Designing a minibinder against a Pseudomonas response regulator

The target is a response regulator transcription factor from Pseudomonas, possibly just one domain of it.

Target sequence: MPIPTPLIAVVDDDDALLASIDSLLRSVGYEAQLFACAEDFLASENVDRTDCLMTDIHMMPGISGLELQNELANRGYKFPVIFMTAHAEVSVRNQAIDRGAIGFLVKPFNGQAILDCVEDALTRSNKNTGGNA

Starting binder: MTARERRRERLARNGRRELAELKRRNPELGRRYEAKMLREYAGEDPVYAFAEFYFYVLQVRAQGKSLEDIDLD

Predicted structure:
């Protein structure tokens, strides 16, 4: 049985950034779903099928990426979360780590940093679930 | 070769293809982009540089533009 294509959700209010990440992820064999805000992701039918979430921390209007992570945890979701931010402050990074974030990307980021982070997240998630999630 | 290295090689092949196609349709602009890439990624593995060049092309296209539309200077 073929291994299912990983589904990466990307949440950011920058449409051009979303499109570029979508193209990058698809070029290496992932599927992506794009959302302009956290609320659209939470309302989508595909939250259950998400293998990894990439989310901006600071989104206006709406809830932050940190609040999104908390809401997903409250709903029982376990998939890894990668934060994207223009601000590399230590306190923000420590907050993300304390909440269980698997990765942290500072804008502007290199394409390889995106892919390395996603690959690391998916690898850790597979080991944690024993390959039957 | 690792899965990560294979993916990087794939992206680099795409980046090399994009540059080669640009050089065919606009040789001077192609040389300028190549020089820009070599300056920005000086000291890096060429595979890394071309993989990142491909991401740059994707970012330009995401803006609804082409490489010809960008002011390099």
């Amino acid at each position: 049985m073929p291994i299912p294509t990983p589904l990466i959700a990307v949440v950011d209010d920058d449409d051009a950034l979303l499109a570029s990440i979508d193209s990058l992820l698809r070029s290496v064999g992932y599927e992506a779903q794009l959302f302009a805000c956290a609320e659209d992701f939470l309302a989508s039918e595909n939250v259950d099928r998400t293998d990894c979430l990439m989310t901006d921390i600071h989104m206006m209007p709406g809830i932050s990426g940190l609040e999104l992570q908390n809401e997903l945890a409250n709903r029982g979701y376990k998939f890894p979360v990668i934060f994207m931010t223009a601000h590399a402050e230590v306190s923000v990074r420590n907050q993300a780590i304390d909440r269980g974030a698997i990765g942290f990307l500072v804008k502007p980021f290199n394409g390889q940093a995106i892919l390395d982070c996603v690959e690391d997240a998916l690898t850790r998630s597979n080991k944690n679930t024993g390959g039957n999630a | 070769m690792t899965a990560r290295e294979r993916r990087r090689e794939r992206l680099a092949r795409n980046g090399r293809r994009e540059l080669a196609e640009l050089k065919r349709r606009n040789p001077e602009l192609g040389r300028r982009y190549e020089a820009k890439m070599l300056r920005e990624y000086a000291g890096e593995d060429p595979v890394y540089a071309f993989a990142e060049f491909y991401f740059y092309v994707l970012q330009v296209r995401a803006q609804g533009k082409s490489l010809e539309d960008i002011d390099l200077d």

All structures and outcomes here are computed predictions, and none has been confirmed by experiment.

What does E to R at position 52 do? The binder's E52, on helix 3, rests against target N110 and Q112 and hydrogen bonds to the backbone of G111 and Q112. Result: predicted affinity decreases sharply, and the binder has no reliable placement. A carboxylate can accept hydrogen bonds from backbone NH groups, which arginine's side chain cannot.

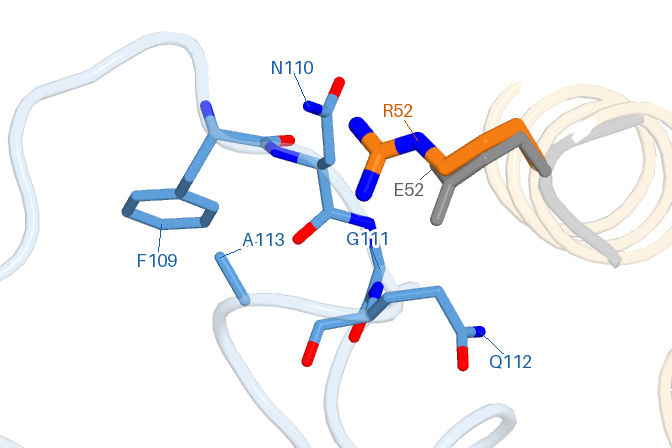
E to R at position 52, overlaid on the parent's pose near target N110, G111 and Q112, with the old side chain gray, the new one orange and the target blue. These views use one predicted model apiece and draw its polar contacts as dashes; the description keeps to bonds found in a majority of the models.

What about R to V at position 10, L to Y at 58 and A to S at 62 together? R10 grazes target S27 and V28, L58 lies against S23 and L24, and A62 meets A16, A19 and S20. Result: the variant comes out far behind in the prediction, with no dependable pose. Tyrosine may crowd the leucine's site, but no mutation can be singled out.

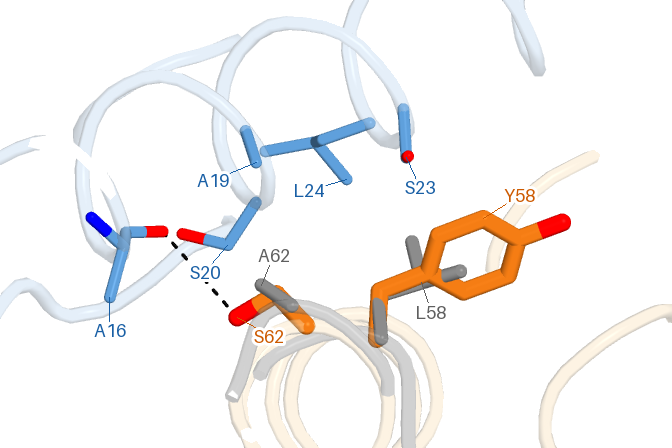
L to Y at position 58 and A to S at 62, beside target A16, A19, S20, S23 and L24.

How does F to W at position 55 fare? F55 sits among target S20, L24, N110, G111 and I114. Result: the mutation is predicted to stabilize the complex, and this variant becomes the parent. Tryptophan keeps those neighbors, reaches I21 and F109, and hydrogen bonds to the F109 backbone. Its larger ring probably fills the pocket better, and it brings an NH that phenylalanine lacks.

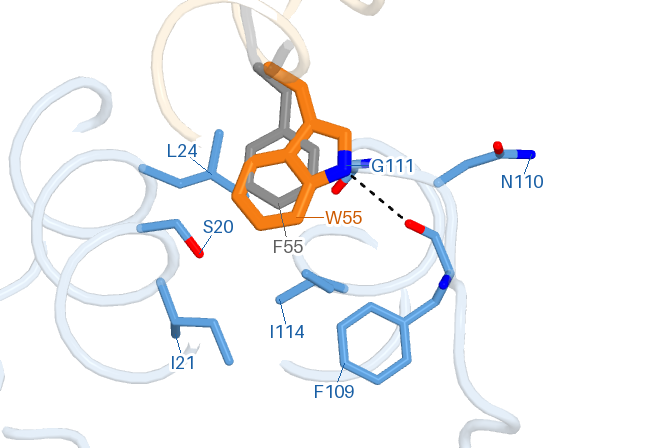
F to W at position 55, among target S20, I21, L24, F109, N110, G111 and I114.

What happens with L to Q at position 58? L58 covers target S23 and L24. Result: the complex is predicted to be greatly destabilized, and its arrangement becomes uncertain. A polar amide is probably a poor partner for the target's leucine.

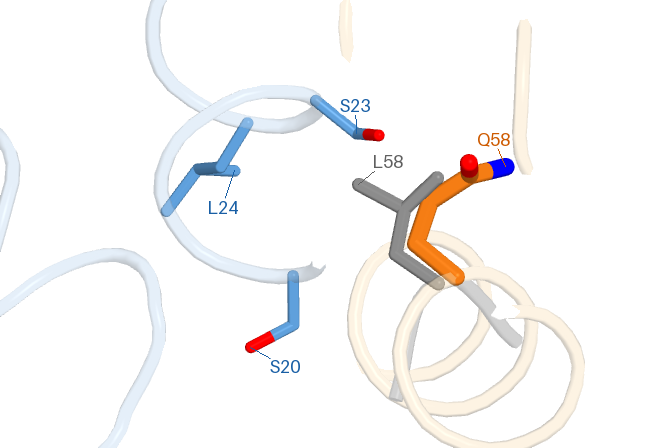
L to Q at position 58, overlaid on the parent's pose near target S23 and L24.

How about R to I at position 7, Y to S at 48 and W to S at 55? R7 touches target V28 and L115 and forms salt bridges with D116 and E119. Y48 hydrogen bonds to N110 and leans on Q112, while W55 fills its pocket. Result: predicted affinity falls steeply, and no clear pose emerges. Emptying the pocket is a plausible cause, though the other mutations may contribute.

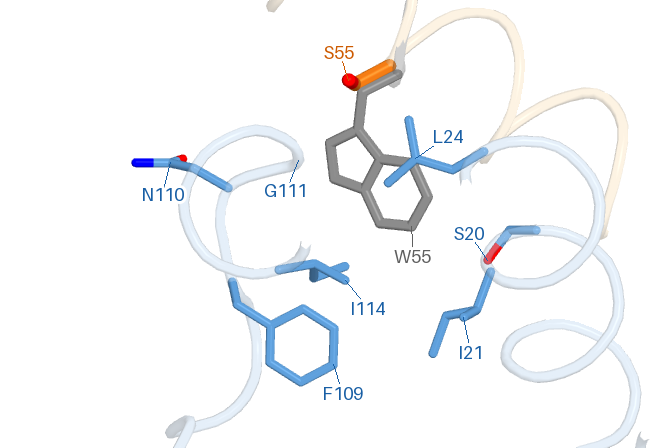
W to S at position 55, overlaid on the parent's pose near target L24, F109 and I114.

What does Y to E at position 48 do alone? The tyrosine contacts target N110 and Q112. Result: the variant comes out behind in the prediction. Glutamate only brushes Q112, so losing the ring's packing and the N110 hydrogen bond may be the cost. Binder R4 also stops packing against target E119.

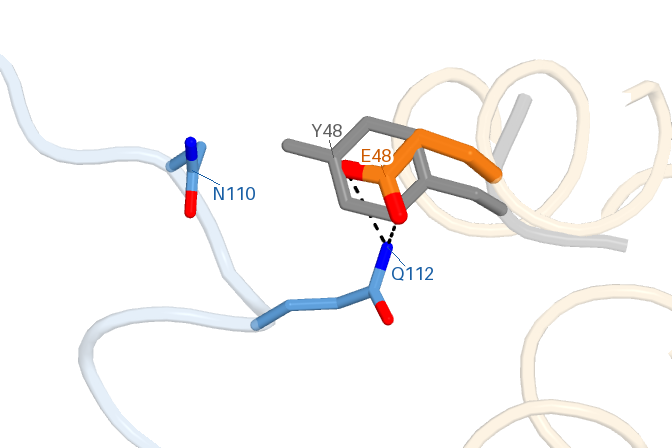
Y to E at position 48, beside target N110 and Q112.

And Y to E at position 54? Y54 makes only glancing contact with target S27. Result: predicted affinity decreases greatly. Glutamate finds no lasting partner, and binder R4 loses its packing and salt bridge with target E119. The small local change hardly explains this, so the ring may help support the binder's own helices.

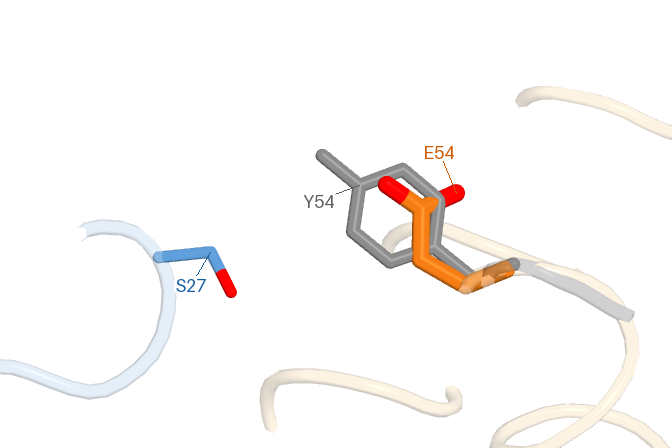
Y to E at position 54, near target S27.

What comes of R to L at position 8? R8, on helix 1, hydrogen bonds to target Q112. Result: the mutation is predicted to destabilize the complex severely. Leucine just skims Q112, and binder R4 loses its salt bridge to target D120. A nonpolar side chain cannot hydrogen bond to the glutamine, which may account for the drop.

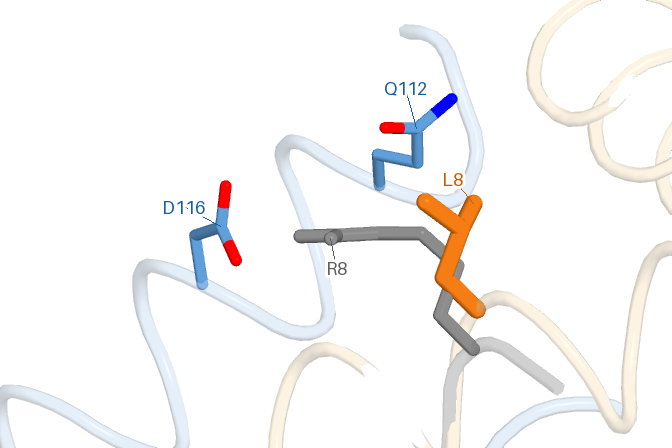
R to L at position 8, near target Q112 and D116.

What if R to N at position 7 joins Y to K at 48 and A to E at 62? R7 reaches target V28, L115, D116 and E119, Y48 meets N110 and Q112, and A62 lies against A16, A19 and S20. Result: the variant falls far behind in the prediction and cannot be placed with confidence. Lost salt bridges or a charge in the alanine's tight spot could each be responsible.

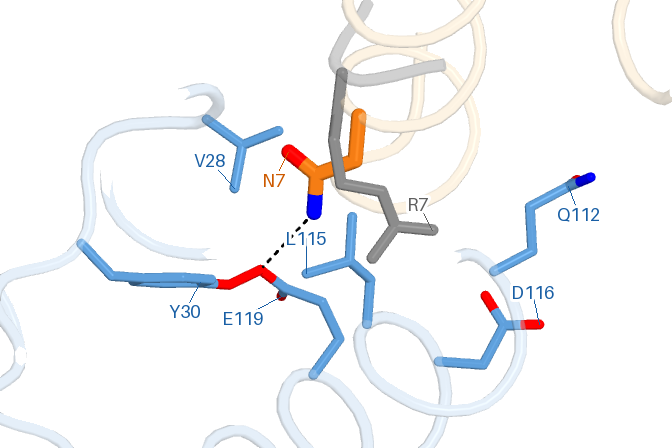
R to N at position 7, near target V28, L115, D116 and E119.

Does N to L at position 14 make a difference? N14 lightly touches target S27. Result: predicted affinity increases, and this variant is the new parent. Leucine touches S27 just as lightly, so the contacts do not explain the gain. It favors helices more than asparagine does and may steady helix 1.

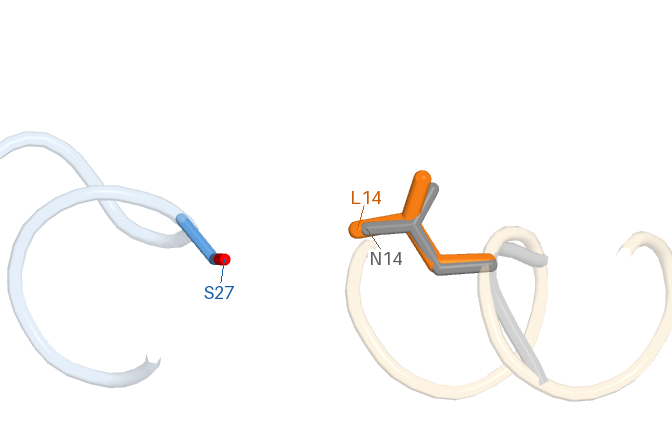
N to L at position 14, near target S27.

What follows from A to G at position 62, D to E at 69 and L to V at 72? A62 rests on target A16, A19 and S20, while the other two lie in a binder loop without steady target contact. Result: predicted affinity is essentially unchanged, and the parent stays. Glycine's contact is faint, and the loop residues remain unengaged. Binder R7 gains target L115 and D116 but loses a hydrogen bond to Y30, perhaps balancing the change.

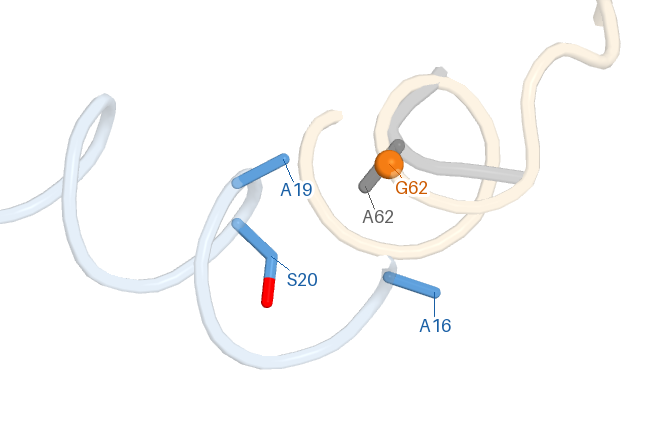
A to G at position 62, beside target A16, A19 and S20.

How does R to T at position 8 compare? The arginine hydrogen bonds to target Q112. Result: the variant comes out level in the prediction and is not kept. Threonine preserves that bond, suggesting it matters more than the charge. Binder R7 again trades target Y30 for L115 and D116, while binder R4 loses its salt bridges to E119 and D120.

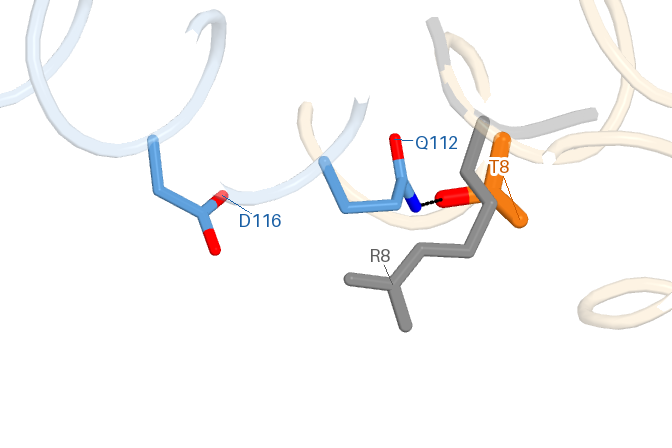
R to T at position 8, near target Q112 and D116.

What about E to L at position 52? E52 holds the backbone of target G111 and Q112. Result: predicted affinity drops heavily, leaving no trustworthy pose. Like arginine, leucine has no side-chain acceptor, which probably leaves those backbone groups without a partner.

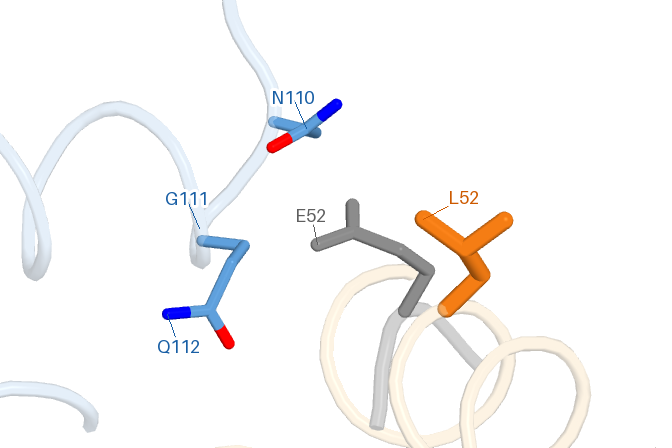
E to L at position 52, beside target N110, G111 and Q112.

How do R to Y at position 4, E to R at 52 and L to Q at 58 combine? R4 forms salt bridges with target D116, E119 and D120, E52 bonds to the G111 and Q112 backbone, and L58 covers S23 and L24. Result: the complex is predicted to be strongly destabilized, with the binder's position unresolved. The last two mutations each did this alone, so little is learned about position 4.

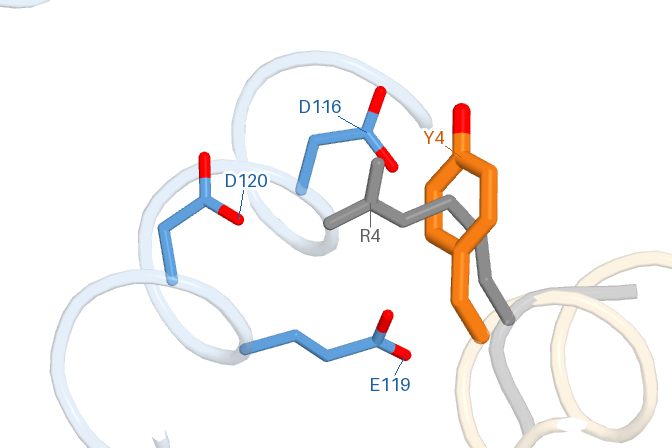
R to Y at position 4, overlaid on the parent's pose near target D116, E119 and D120.

What is the effect of R to V at position 10, A to Y at 51 and Q to Y at 59? R10 now hydrogen bonds to the backbone of target S27, while A51 grazes Q112 and Q59 grazes S20. Result: the variant lands far behind in the prediction, without a convincing pose. The new rings may crowd the interface, or the lost hydrogen bond may matter.

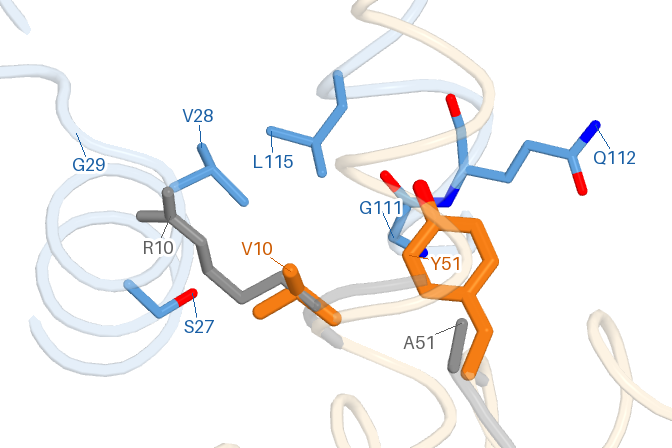
A to Y at position 51 and R to V at 10, near target S27, V28, G111 and Q112.

Does K to L at position 65 matter? K65 sits in a binder loop with no consistent target contact. Result: predicted affinity stays about the same, and the parent is retained. Leucine finds no partner either, probably being too far away.

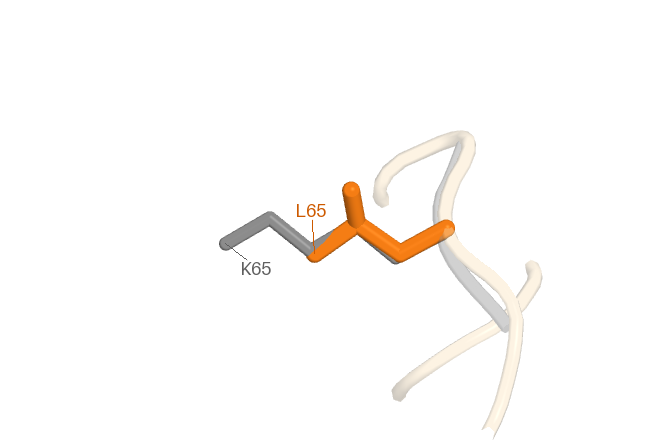
K to L at position 65, with no target residue close enough to draw.

What does Y to E at position 48 do now that the parent carries L14? Y48 still contacts target N110 and Q112. Result: predicted affinity decreases again. Glutamate scarcely reaches Q112, and binder R8 loses its hydrogen bond there, apparently leaving this patch poorly held.

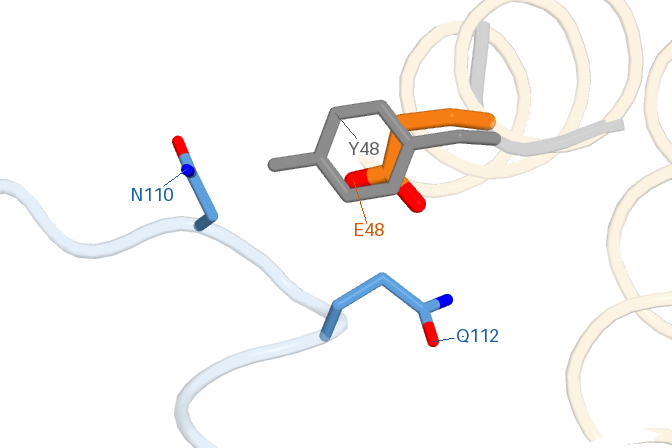
Y to E at position 48, next to target N110 and Q112.

What happens when R to T at position 8, Y to E at 48 and A to G at 62 come together? R8 bonds to target Q112, Y48 contacts N110 and Q112, and A62 rests on A16, A19 and S20. Result: the combination is predicted to stabilize the complex and is kept. Binder T8, E48 and R7 all hydrogen bond to target Q112, and R7 gains L115 and D116. G62 makes only faint contact, and binder R4 keeps just its D116 salt bridge. None of these mutations gave a gain in earlier variants, so they appear to depend on each other. Perhaps the shorter T8 lets E48 and R7 gather around Q112.

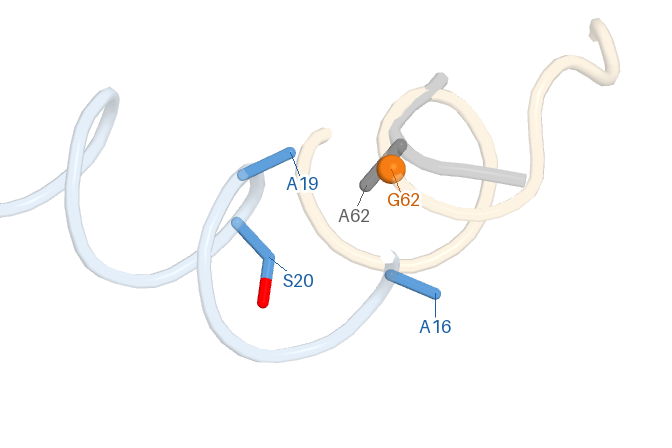
A to G at position 62, near target A16, A19 and S20.

This last variant is the best overall. It carries T8, L14, E48, W55 and G62, and comes out far ahead of the starting binder, with a confidently predicted interface.

Final binder: MTARERRTERLARLGRRELAELKRRNPELGRRYEAKMLREYAGEDPVEAFAEFYWYVLQVRGQGKSLEDIDLD

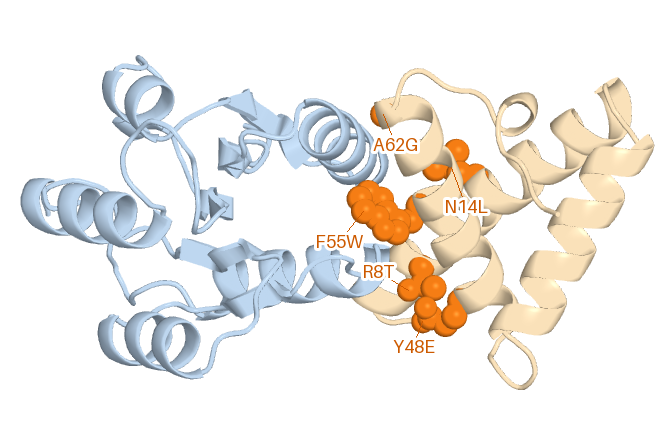
The final complex, with the target pale blue, the binder pale orange and side chains that differ from the start as orange spheres.

The predictions favor a binder anchored by helix 3. Tryptophan at 55 fills the pocket lined by target I21, L24, F109 and I114, leucine at 58 covers L24, and glutamate at 52 bonds to the G111 and Q112 backbone. Tyrosine at 54 is worth keeping near target S27. On helix 1, R4 and R7 pair with target D116, R10 bonds to the S27 backbone, L11 rests on V28, and leucine is favored at 14. Target Q112 appears to want hydrogen-bonding partners, including at binder position 8.

The predictions disfavor arginine or leucine at 52, glutamine at 58, glutamate at 54 and leucine at 8. Glutamate at 48 is disfavored alone and comes out ahead only alongside T8 and G62. The loop mutations tried at 65, 69 and 72 show no predicted benefit.